The target is protein ninG, or possibly one domain of it. Its site combines a loop rich in glycine and cysteine with helices bearing aromatic and charged side chains. The binder is an antibody Fv.

Target sequence: MKKIDLPKLKKKAQEVFNRWIRERDKNFGCISCGGNVDHAGHYFSSGHYTILTFDEINVNGQCLRCNNFLHGNLIHYRMGLVERYGDKIVGELEIKSRNKVKKWDRVELEDIISKYKL

Starting design: VH: EVQLQQSGAELVRPGASVKLSCTTSGFDFDLYFMHWVKQRPEQGLEWIGRLNLIILEAKYDPKFQGKATITVDTSSNTAYLHLSSLTSEDTAVYYCDGNRRWKPIDYWGPGTSVTVSS VL: DIVMTQSPSSLTVTTGEKVTMTCKSSQSLYDPFYKINFLTWYQQKPGQSPKLLIYWASTRQSGVPDRFTGSGSGTDFTLSISGVQAEDLAVYYCQNKIIYDNTFGAGTKLELK

Structure prediction before any mutation:
């Protein structure tokens, strides 16, 4: 029986979501520094915090320098999040991160692809 | 409140260079950019360029490429505008303008008058 | 480059009148994701540095009197002053605040009779 591999489906969903994030943030700039949007960067990494993989607050546009060379530039990332959303919402995201793991099922991943395709 | 101080008036000869300073009242995580703006006598505002205060990268209007260089000394919270090869067209008031990122609230310095005369 | 066009270049009015001035951009300044416009208005009184008046096209900066109203979306923006006062003598500039383009309009000079 031929079925789409869940890891490949998740990778596709991440690609679609990340492109949507870059388009969302292109006019505002990098969440950490205000520079160019080159990447969809994560406040809490998708590798360790799978519950936050598709969280619209956890994922924001970042420049190459902040995301790669400054390892996310997380102090300024958090400052950018607070300026954009306020302390309460950022605090709620940080609480949600304490329950790191979520297994994404096929239906959820297909819904993500449908929701965020441009 | 954030306050910007600018260096005193400059009277210089054609062909010389000048370095204008803009000092903030200490460290301020709310400022993401320091812009420089030119205003010739009885004329409008011209954007020269900006320095990204987080990653220390500058960007310039093409008209000022080769004319203007924007730098910062983070130890003294002082931004600089260097103008080279001065001509009568450079006679103007030069403002620094410190910008926040998400809310586009800004703070203007009082301006520095530069007069280029033979 | 985004071109910012202001009109009229000058206005002469009497105290108490309503004033309207416009700013047009060559490209849309509207962001559909955040539902804001990247348009800022400045007031520059004689001998002073510019002062922030309105951001996001219609949000008044703290301390700005209610008589100042910003409106518009996309490419067409308006600054209105209801009941002009003597202290409103200034040049008014619009500026686009898109991260990659920060050009100013040429200004509208407000003069009192």
């Amino acid at each position: 029986m031929k079925k789409i591999d869940l890891p490949k489906l998740k990778k596709k969903a991440q690609e679609v979501f990340n492109r949507w994030i870059r388009e969302r943030d292109k006019n505002f700039g990098c969440i950490s520094c205000g520079g160019n949007v080159d990447h969809a960067g994560h406040y809490f990494s998708s590798g360790h915090y799978t519950i936050l993989t598709f969280d619209e607050i956890n994922v924001n546009g970042q420049c190459l320098r902040c995301n790669n060379f400054l390892h996310g530039n997380l102090i300024h990332y958090r400052m950018g999040l607070v300026e954009r959303y306020g302390d309460k919402i950022v605090g709620e995201l940080e609480i949600k991160s304490r329950n790191k793991v979520k297994k994404w099922d096929r239906v959820e991943l297909e819904d993500i692809i449908s929701k965020y395709k441009l | 409140e954030v306050q910007l101080q600018q260096s005193g008036a400059e009277l210089v000869r054609p062909g010389a260079s000048v370095k204008l300073s803009c000092t903030t009242s200490g460290f301020d995580f709310d400022l993401y950019f320091m812009h420089w703006v030119k205003q010739r006598p009885e004329q409008g505002l011209e954007w020269i360029g900006r320095l990204n205060l987080i990653i220390l990268e500058a960007k310039y209007d093409p008209k000022f490429q080769g004319k203007a260089t924007i730098t910062v000394d983070t130890s003294s919270n002082t931004a600089y505008l260097h103008l080279s090869s001065l001509t009568s067209e450079d006679t103007a008031v030069y403002y620094c303008d410190g910008n926040r990122r998400w809310k586009p609230i800004d703070y203007w310095g009082p301006g520095t008058s530069v007069t280029v005369s033979s | 480059d985004i071109v910012m066009t202001q009109s009229p270049s000058s206005l002469t009015v009497t105290t108490g009148e309503k004033v309207t001035m416009t700013c047009k951009s060559s490209q849309s300044l509207y962001d559909p994701f955040y539902k804001i416009n990247f348009l800022t208005w400045y007031q520059q009184k004689p001998g002073q540095s510019p002062k922030l008046l309105i951001y996001w096209a219609s949000t008044r900066q703290s301390g700005v009197p209610d008589r100042f109203t910003g409106s518009g979306s996309g490419t067409d923006f308006t600054l209105s002053i209801s009941g002009v006062q003597a202290e409103d003598l200034a040049v008014y500039y619009c500026q686009n605040k898109i991260i990659y383009d920060n050009t100013f309009g040429a200004g509208t000079k407000l003069e009192l009779k």

Heavy- and light-chain residues carry the prefixes H: and L:, and target residues carry none. Numbering runs sequentially along each chain, not by an antibody scheme. Every structure, gain, loss and tie described here is computed rather than measured. Each variant is built on and compared with the template, the best design so far.

## Variant 1: H:Y32N and L:I99V

Once H:Y32N and L:I99V are made, the binder is predicted to grip about as tightly as the template, which is kept. In CDR-H1, the smaller H:N32 only grazes C33, where tyrosine rested. In CDR-L3, valine gives up the backbone hydrogen bond to N27 and contact with F28 and G34, but meets G35 and N36. A new salt bridge from H:E57 to R65 may offset the losses.

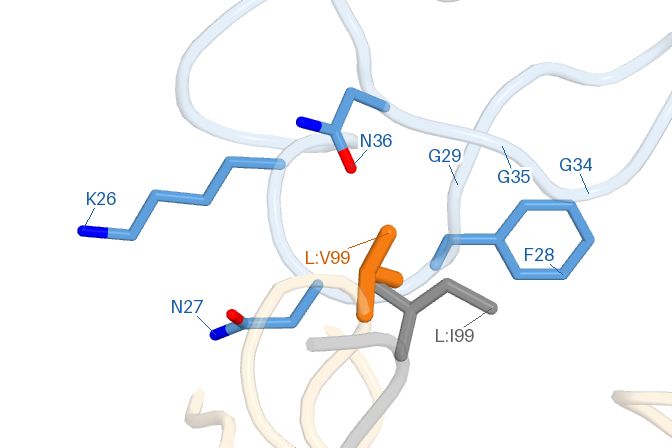
L:I99V near N27, G35 and N36, with the old side chain gray, the new one orange and target residues blue. The close-ups each come from a single predicted structure, whose polar contacts are dashed; a bond that most other predictions lack is treated as absent in the text.

## Variant 2: H:I55V and L:Y100S

For H:I55V with L:Y100S, the computed result is parity, and the template stays. Valine in CDR-H2 keeps isoleucine's contacts with C33 and R65. Serine in CDR-L3 loses the tyrosine's hydrogen bond to N27, which appears dispensable.

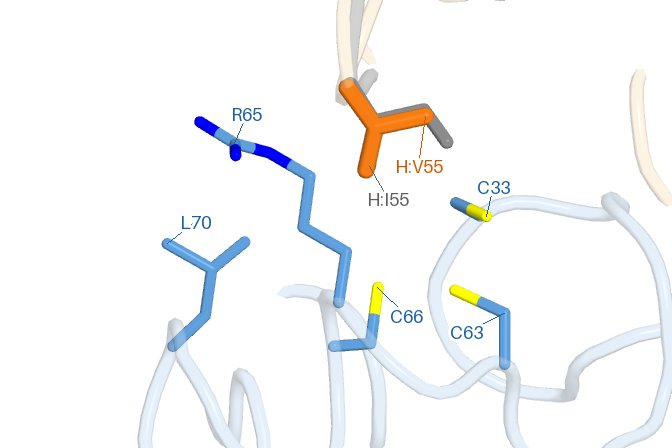
H:I55V near C33 and R65.

## Variant 3: L:I36Y and L:I99L

L:I36Y and L:I99L leave predicted binding essentially unchanged and are not kept. Tyrosine in CDR-L1 lies against F28, as isoleucine did. L:L99 loses F28 and G34 but retains the backbone bond to N27, suggesting that side-chain contact at L:99 is negotiable.

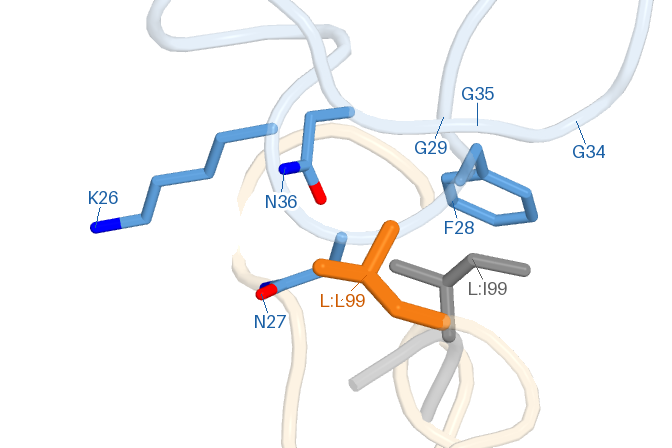
L:I99L near N27, F28 and G34.

## Variant 4: L:I98L

The modeled complex suggests that L:I98L tightens binding, and this variant becomes the template. The CDR-L3 isoleucine only brushed N27, and leucine makes no lasting contact, so direct contacts do not explain the gain. The effect may be indirect: L:I99 now reaches G29 and H:K59 hydrogen-bonds to N36, although L:Y100 loses its bond to N27.

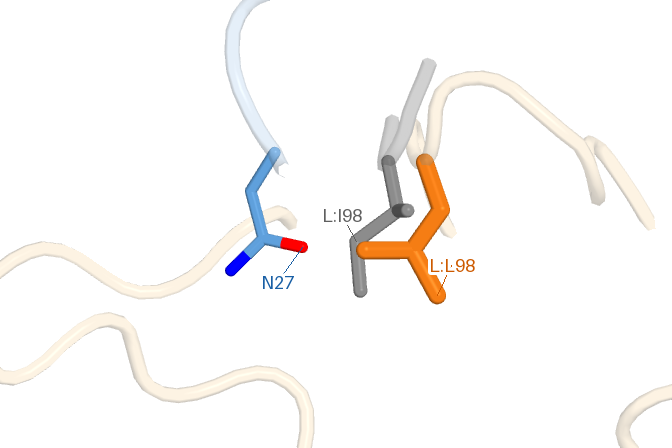
L:I98L near N27.

## Variant 5: L:I99A and L:Y100F

Introducing L:I99A and L:Y100F lowers predicted affinity, so the template stands. Alanine makes a backbone bond to N27 but gives up isoleucine's packing against N27, F28 and G29. L:F100 merely skims K26, N27 and N36, and the bond from H:K59 to N36 disappears. Neither change can be blamed separately.

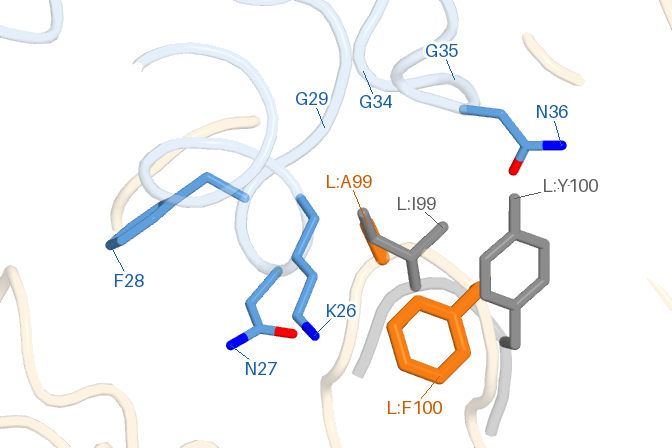
L:I99A and L:Y100F near K26, N27, F28 and N36.

## Variant 6: H:Y32M and H:R50Y

By the model's reckoning, the variant with H:Y32M and H:R50Y is as good a binder as the template, which remains. Methionine takes over the contact with C33, while H:50 in CDR-H2 engages the target with neither side chain. Salt bridges form with R65 and E83 as CDR-H3 loses backbone bonds to E83, perhaps an even trade.

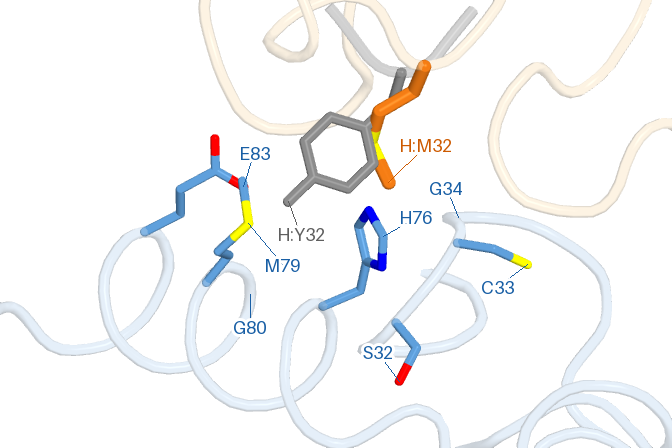
H:Y32M near C33, M79 and E83.

## Variant 7: H:W102E

With H:W102E, the binder is expected to hold the target about as firmly as before, and the template is unchanged. Glutamate in CDR-H3 preserves tryptophan's contacts with F28, E83 and R84 and adds a salt bridge to R84, while H:K59 and H:R101 lose hydrogen bonds. A large aromatic ring seems unnecessary here.

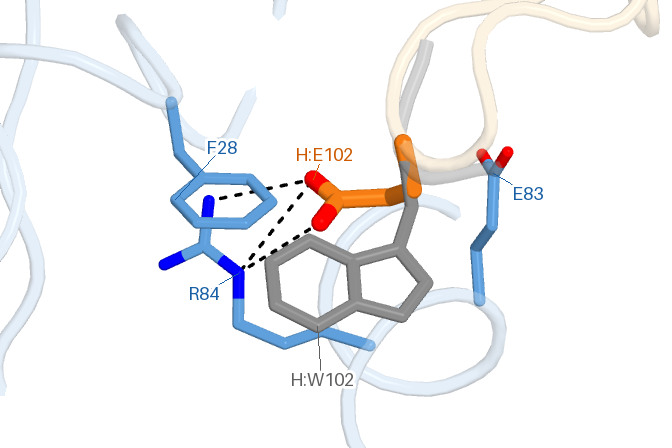
H:W102E near F28, E83 and R84.

## Variant 8: H:R101Y

The computed result for H:R101Y is a tie, and arginine stays. Tyrosine keeps the contacts of this CDR-H3 position with I31 and G34, adds C30 and G80, and hydrogen-bonds to the G29 backbone rather than to E83. Both side chains offer reach and a hydrogen-bond donor, which may matter more than charge.

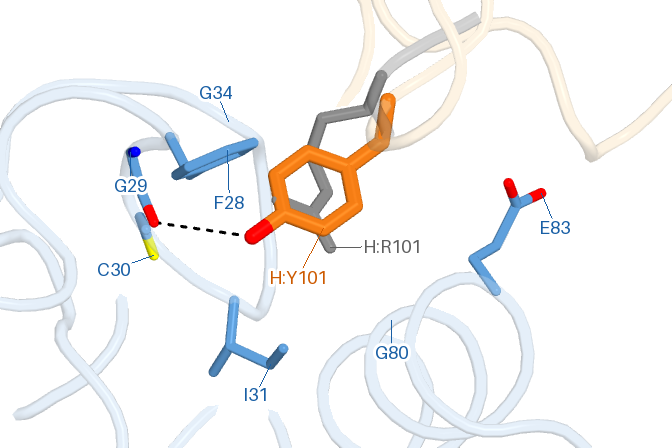
H:R101Y near G29, C30, I31 and G34.

## Variant 9: H:W102E, L:F33Y and L:I99A

Together, H:W102E, L:F33Y and L:I99A improve predicted binding, and all enter the template. H:E102 again pairs with R84, and L:A99 exchanges packing for the backbone bond to N27. In CDR-L1, L:Y33 keeps phenylalanine's contacts with W20 and R24, loses E23, and adds a hydrogen bond to E56, as its hydroxyl allows. Neighboring L:Y34 switches a hydrogen bond from R84 to Y85.

H:W102E was neutral alone and L:I99A belonged to a losing pair. That makes L:F33Y a plausible contributor, but the gain can be credited only to the combination.

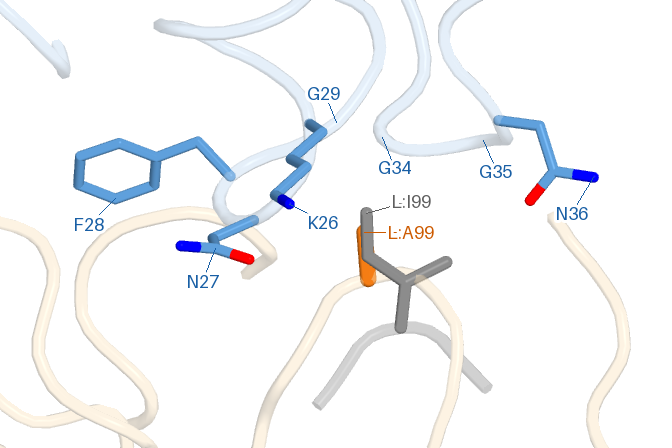
L:I99A near N27, F28 and G29.

## Variant 10: H:Y32Q

The model suggests that H:Y32Q strengthens binding, and it is carried forward. Tyrosine in this template only grazes C33, M79 and E83, whereas glutamine settles against C33. H:R101 shifts its bonding to the N27 and F28 backbone and escapes the like charge of R84. Asparagine and methionine gave ties in earlier pairs, so glutamine's combination of length and polarity may be what suits this spot.

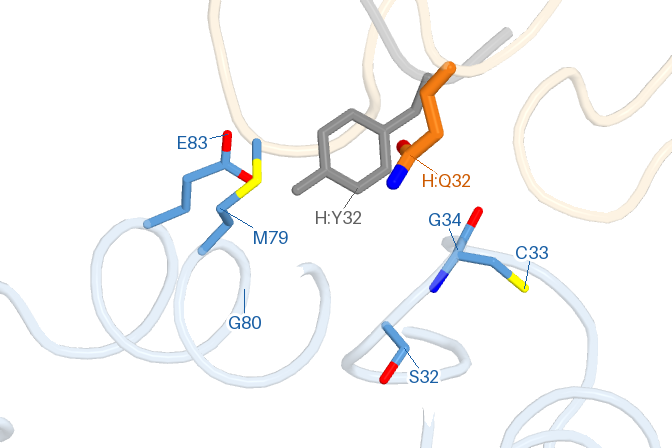
H:Y32Q near C33, M79 and E83.

## Variant 11: H:D30W and L:F38L

Introducing H:D30W and L:F38L reduces predicted affinity, and both are dropped. Tryptophan in CDR-H1 rests on M79, which aspartate scarcely reached, and leucine in CDR-L1 still meets N27 and F28. H:E102 loses a bond to the R84 backbone, but L:Y34 gains one to R84. These contacts do not clearly explain the loss, though leucine may cover F28 less well than a ring does.

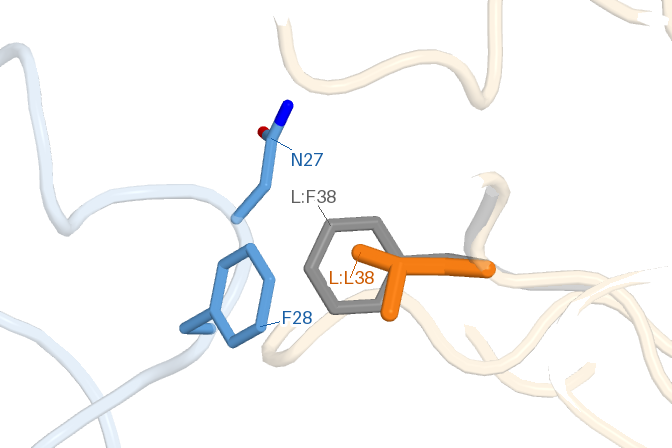
L:F38L near N27 and F28.

## Variant 12: H:I55T, L:Y34R and L:F38S

By the model's reckoning, the variant with H:I55T, L:Y34R and L:F38S is a far weaker binder, and the template stands. L:Y34 had hydrogen-bonded to R24, D25 and Y85 while nestling among R24, F28, R84 and Y85. Arginine forms a salt bridge with D25, but loses R24 and Y85 and brings positive charge close to R84. L:S38 lets go of N27 and F28, H:T55 loses R65, and the binder shifts on the target. Lost aromatic packing and charge repulsion are plausible causes, though neither is isolated.

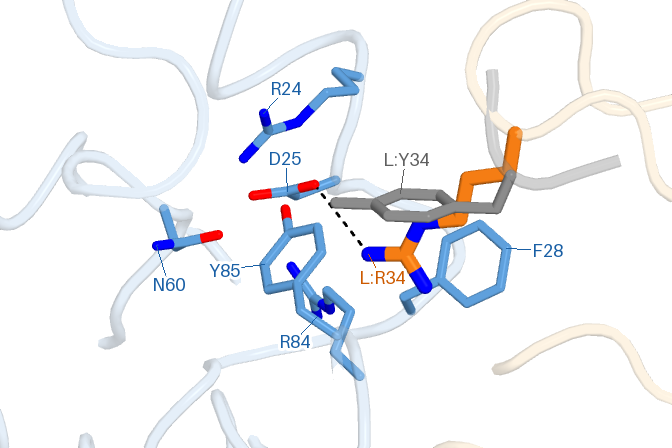
L:Y34R near R24, D25, F28, R84 and Y85.

## Variant 13: L:D31N and L:Q61H

Once L:D31N and L:Q61H are made, the binder is predicted to grip more tightly, and both join the template. Aspartate in CDR-L1 had only a slight hold on R24 and N27. Asparagine sits against N27 and hydrogen-bonds to it and to the R24 backbone. Unlike a carboxylate, its amide can donate to a backbone carbonyl. L:61 in CDR-L2 makes no lasting contact either way, so L:D31N is the likelier contributor, although it is not tested alone.

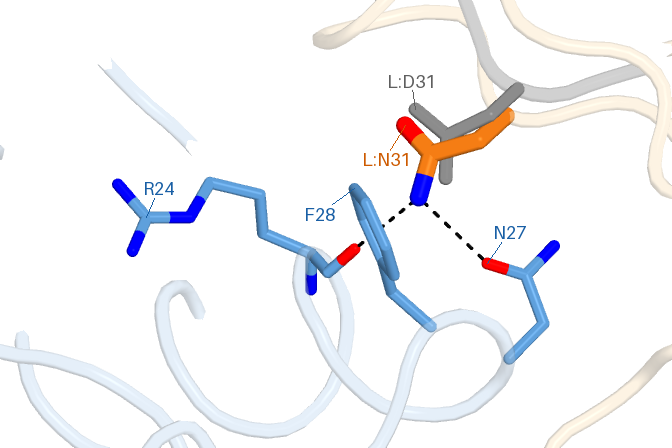
L:D31N near R24, N27 and F28.

## Variant 14: L:L98A

For L:L98A, computed binding is on a par with the template, which keeps its leucine. Alanine touches N27, as leucine now does, while L:Y30 loses a backbone bond to N27 and L:N31 its packing there. Side-chain bulk at L:98 seems to matter little.

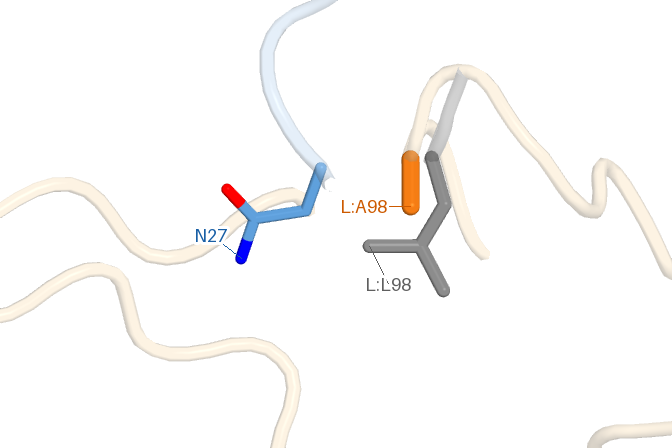
L:L98A near N27.

## Variant 15: H:I54W, L:N31W and L:Y34M

H:I54W, L:N31W and L:Y34M together make predicted binding much worse, and none is kept. In CDR-H2, H:W54 retains H76 but trades C33 for M79. L:W31 still bonds to the R24 backbone but leaves N27 for F28 and R84. L:M34 touches only R84 and has none of tyrosine's hydrogen bonds. Added bulk apparently cannot replace these specific contacts, though each change's share is unknown.

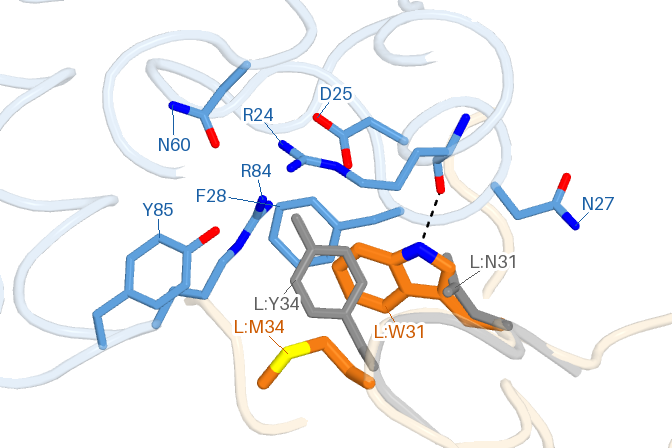
L:Y34M and L:N31W near R24, N27, F28, R84 and Y85.

## Variant 16: L:N31Q, L:Y33S and L:Y100P

The model suggests that L:N31Q, L:Y33S and L:Y100P greatly loosen binding, so the template stays. It cannot place this binder reliably, leaving the new contacts unknown. The replaced residues held R24 and N27 (L:N31), W20, R24 and E56 (L:Y33), and K26 and N27 (L:Y100). Disturbing them all at once may undermine the light chain's hold.

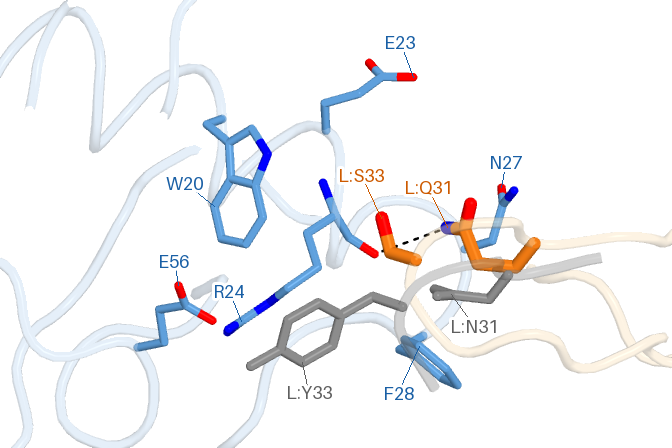
L:N31Q and L:Y33S near W20, R24, N27 and E56.

## Variant 17: H:I54Y

Introducing H:I54Y sharply lowers predicted affinity, and isoleucine is retained. Tyrosine keeps C33 but loses H76, while nearby H:N52 loses its packing against C33 and H:I55 its contact with R65. Tryptophan here also accompanied a large loss and the same break with R65, suggesting that a bulky ring unseats CDR-H2.

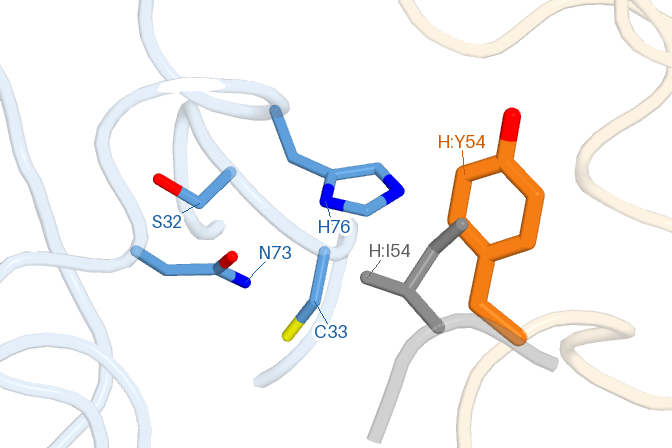
H:I54Y near C33 and H76.

## The resulting design

The best design overall is variant 13, which carries H:Y32Q, H:W102E, L:D31N, L:F33Y, L:Q61H, L:I98L and L:I99A. It is predicted to bind far better than the starting design, with a confidently modeled interface.

Final sequence: VH: EVQLQQSGAELVRPGASVKLSCTTSGFDFDLQFMHWVKQRPEQGLEWIGRLNLIILEAKYDPKFQGKATITVDTSSNTAYLHLSSLTSEDTAVYYCDGNRREKPIDYWGPGTSVTVSS VL: DIVMTQSPSSLTVTTGEKVTMTCKSSQSLYNPYYKINFLTWYQQKPGQSPKLLIYWASTRHSGVPDRFTGSGSGTDFTLSISGVQAEDLAVYYCQNKLAYDNTFGAGTKLELK

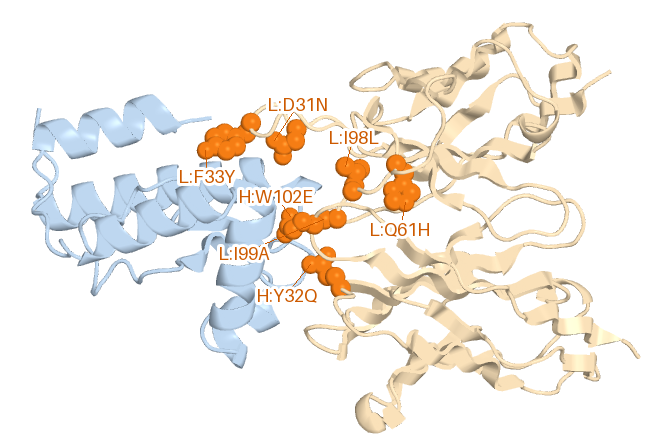
The whole final complex, with the target pale blue, the binder pale orange and side chains that differ from the start as orange spheres.

## What the target favors

The predictions favor a CDR-L1 that combines rings with well-placed hydrogen bonds. Tyrosine at L:34 links R24, D25, F28, R84 and Y85, and tyrosine at L:33 covers W20 and R24 while reaching E56. Asparagine at L:31 bonds to N27 and the R24 backbone, and phenylalanine at L:38 covers N27 and F28. In CDR-L3, alanine at L:99 can supply the backbone bond to N27, and L:98 accepts leucine or alanine.

On the heavy chain, they favor glutamine at H:32 and asparagine at H:52, both bonding to the C33 backbone. Compact aliphatic side chains suit H:54, against C33 and H76, and H:55, against C33 and R65. H:101 accommodates a long hydrogen-bond donor, while glutamates at H:57 and H:102 complement R65 and R84.

The predictions most directly disfavor a large aromatic at H:54. Evidence from combined changes also argues against removing the rings at L:33, L:34 or L:38, enlarging L:N31, or placing a positive charge at L:34 beside R84.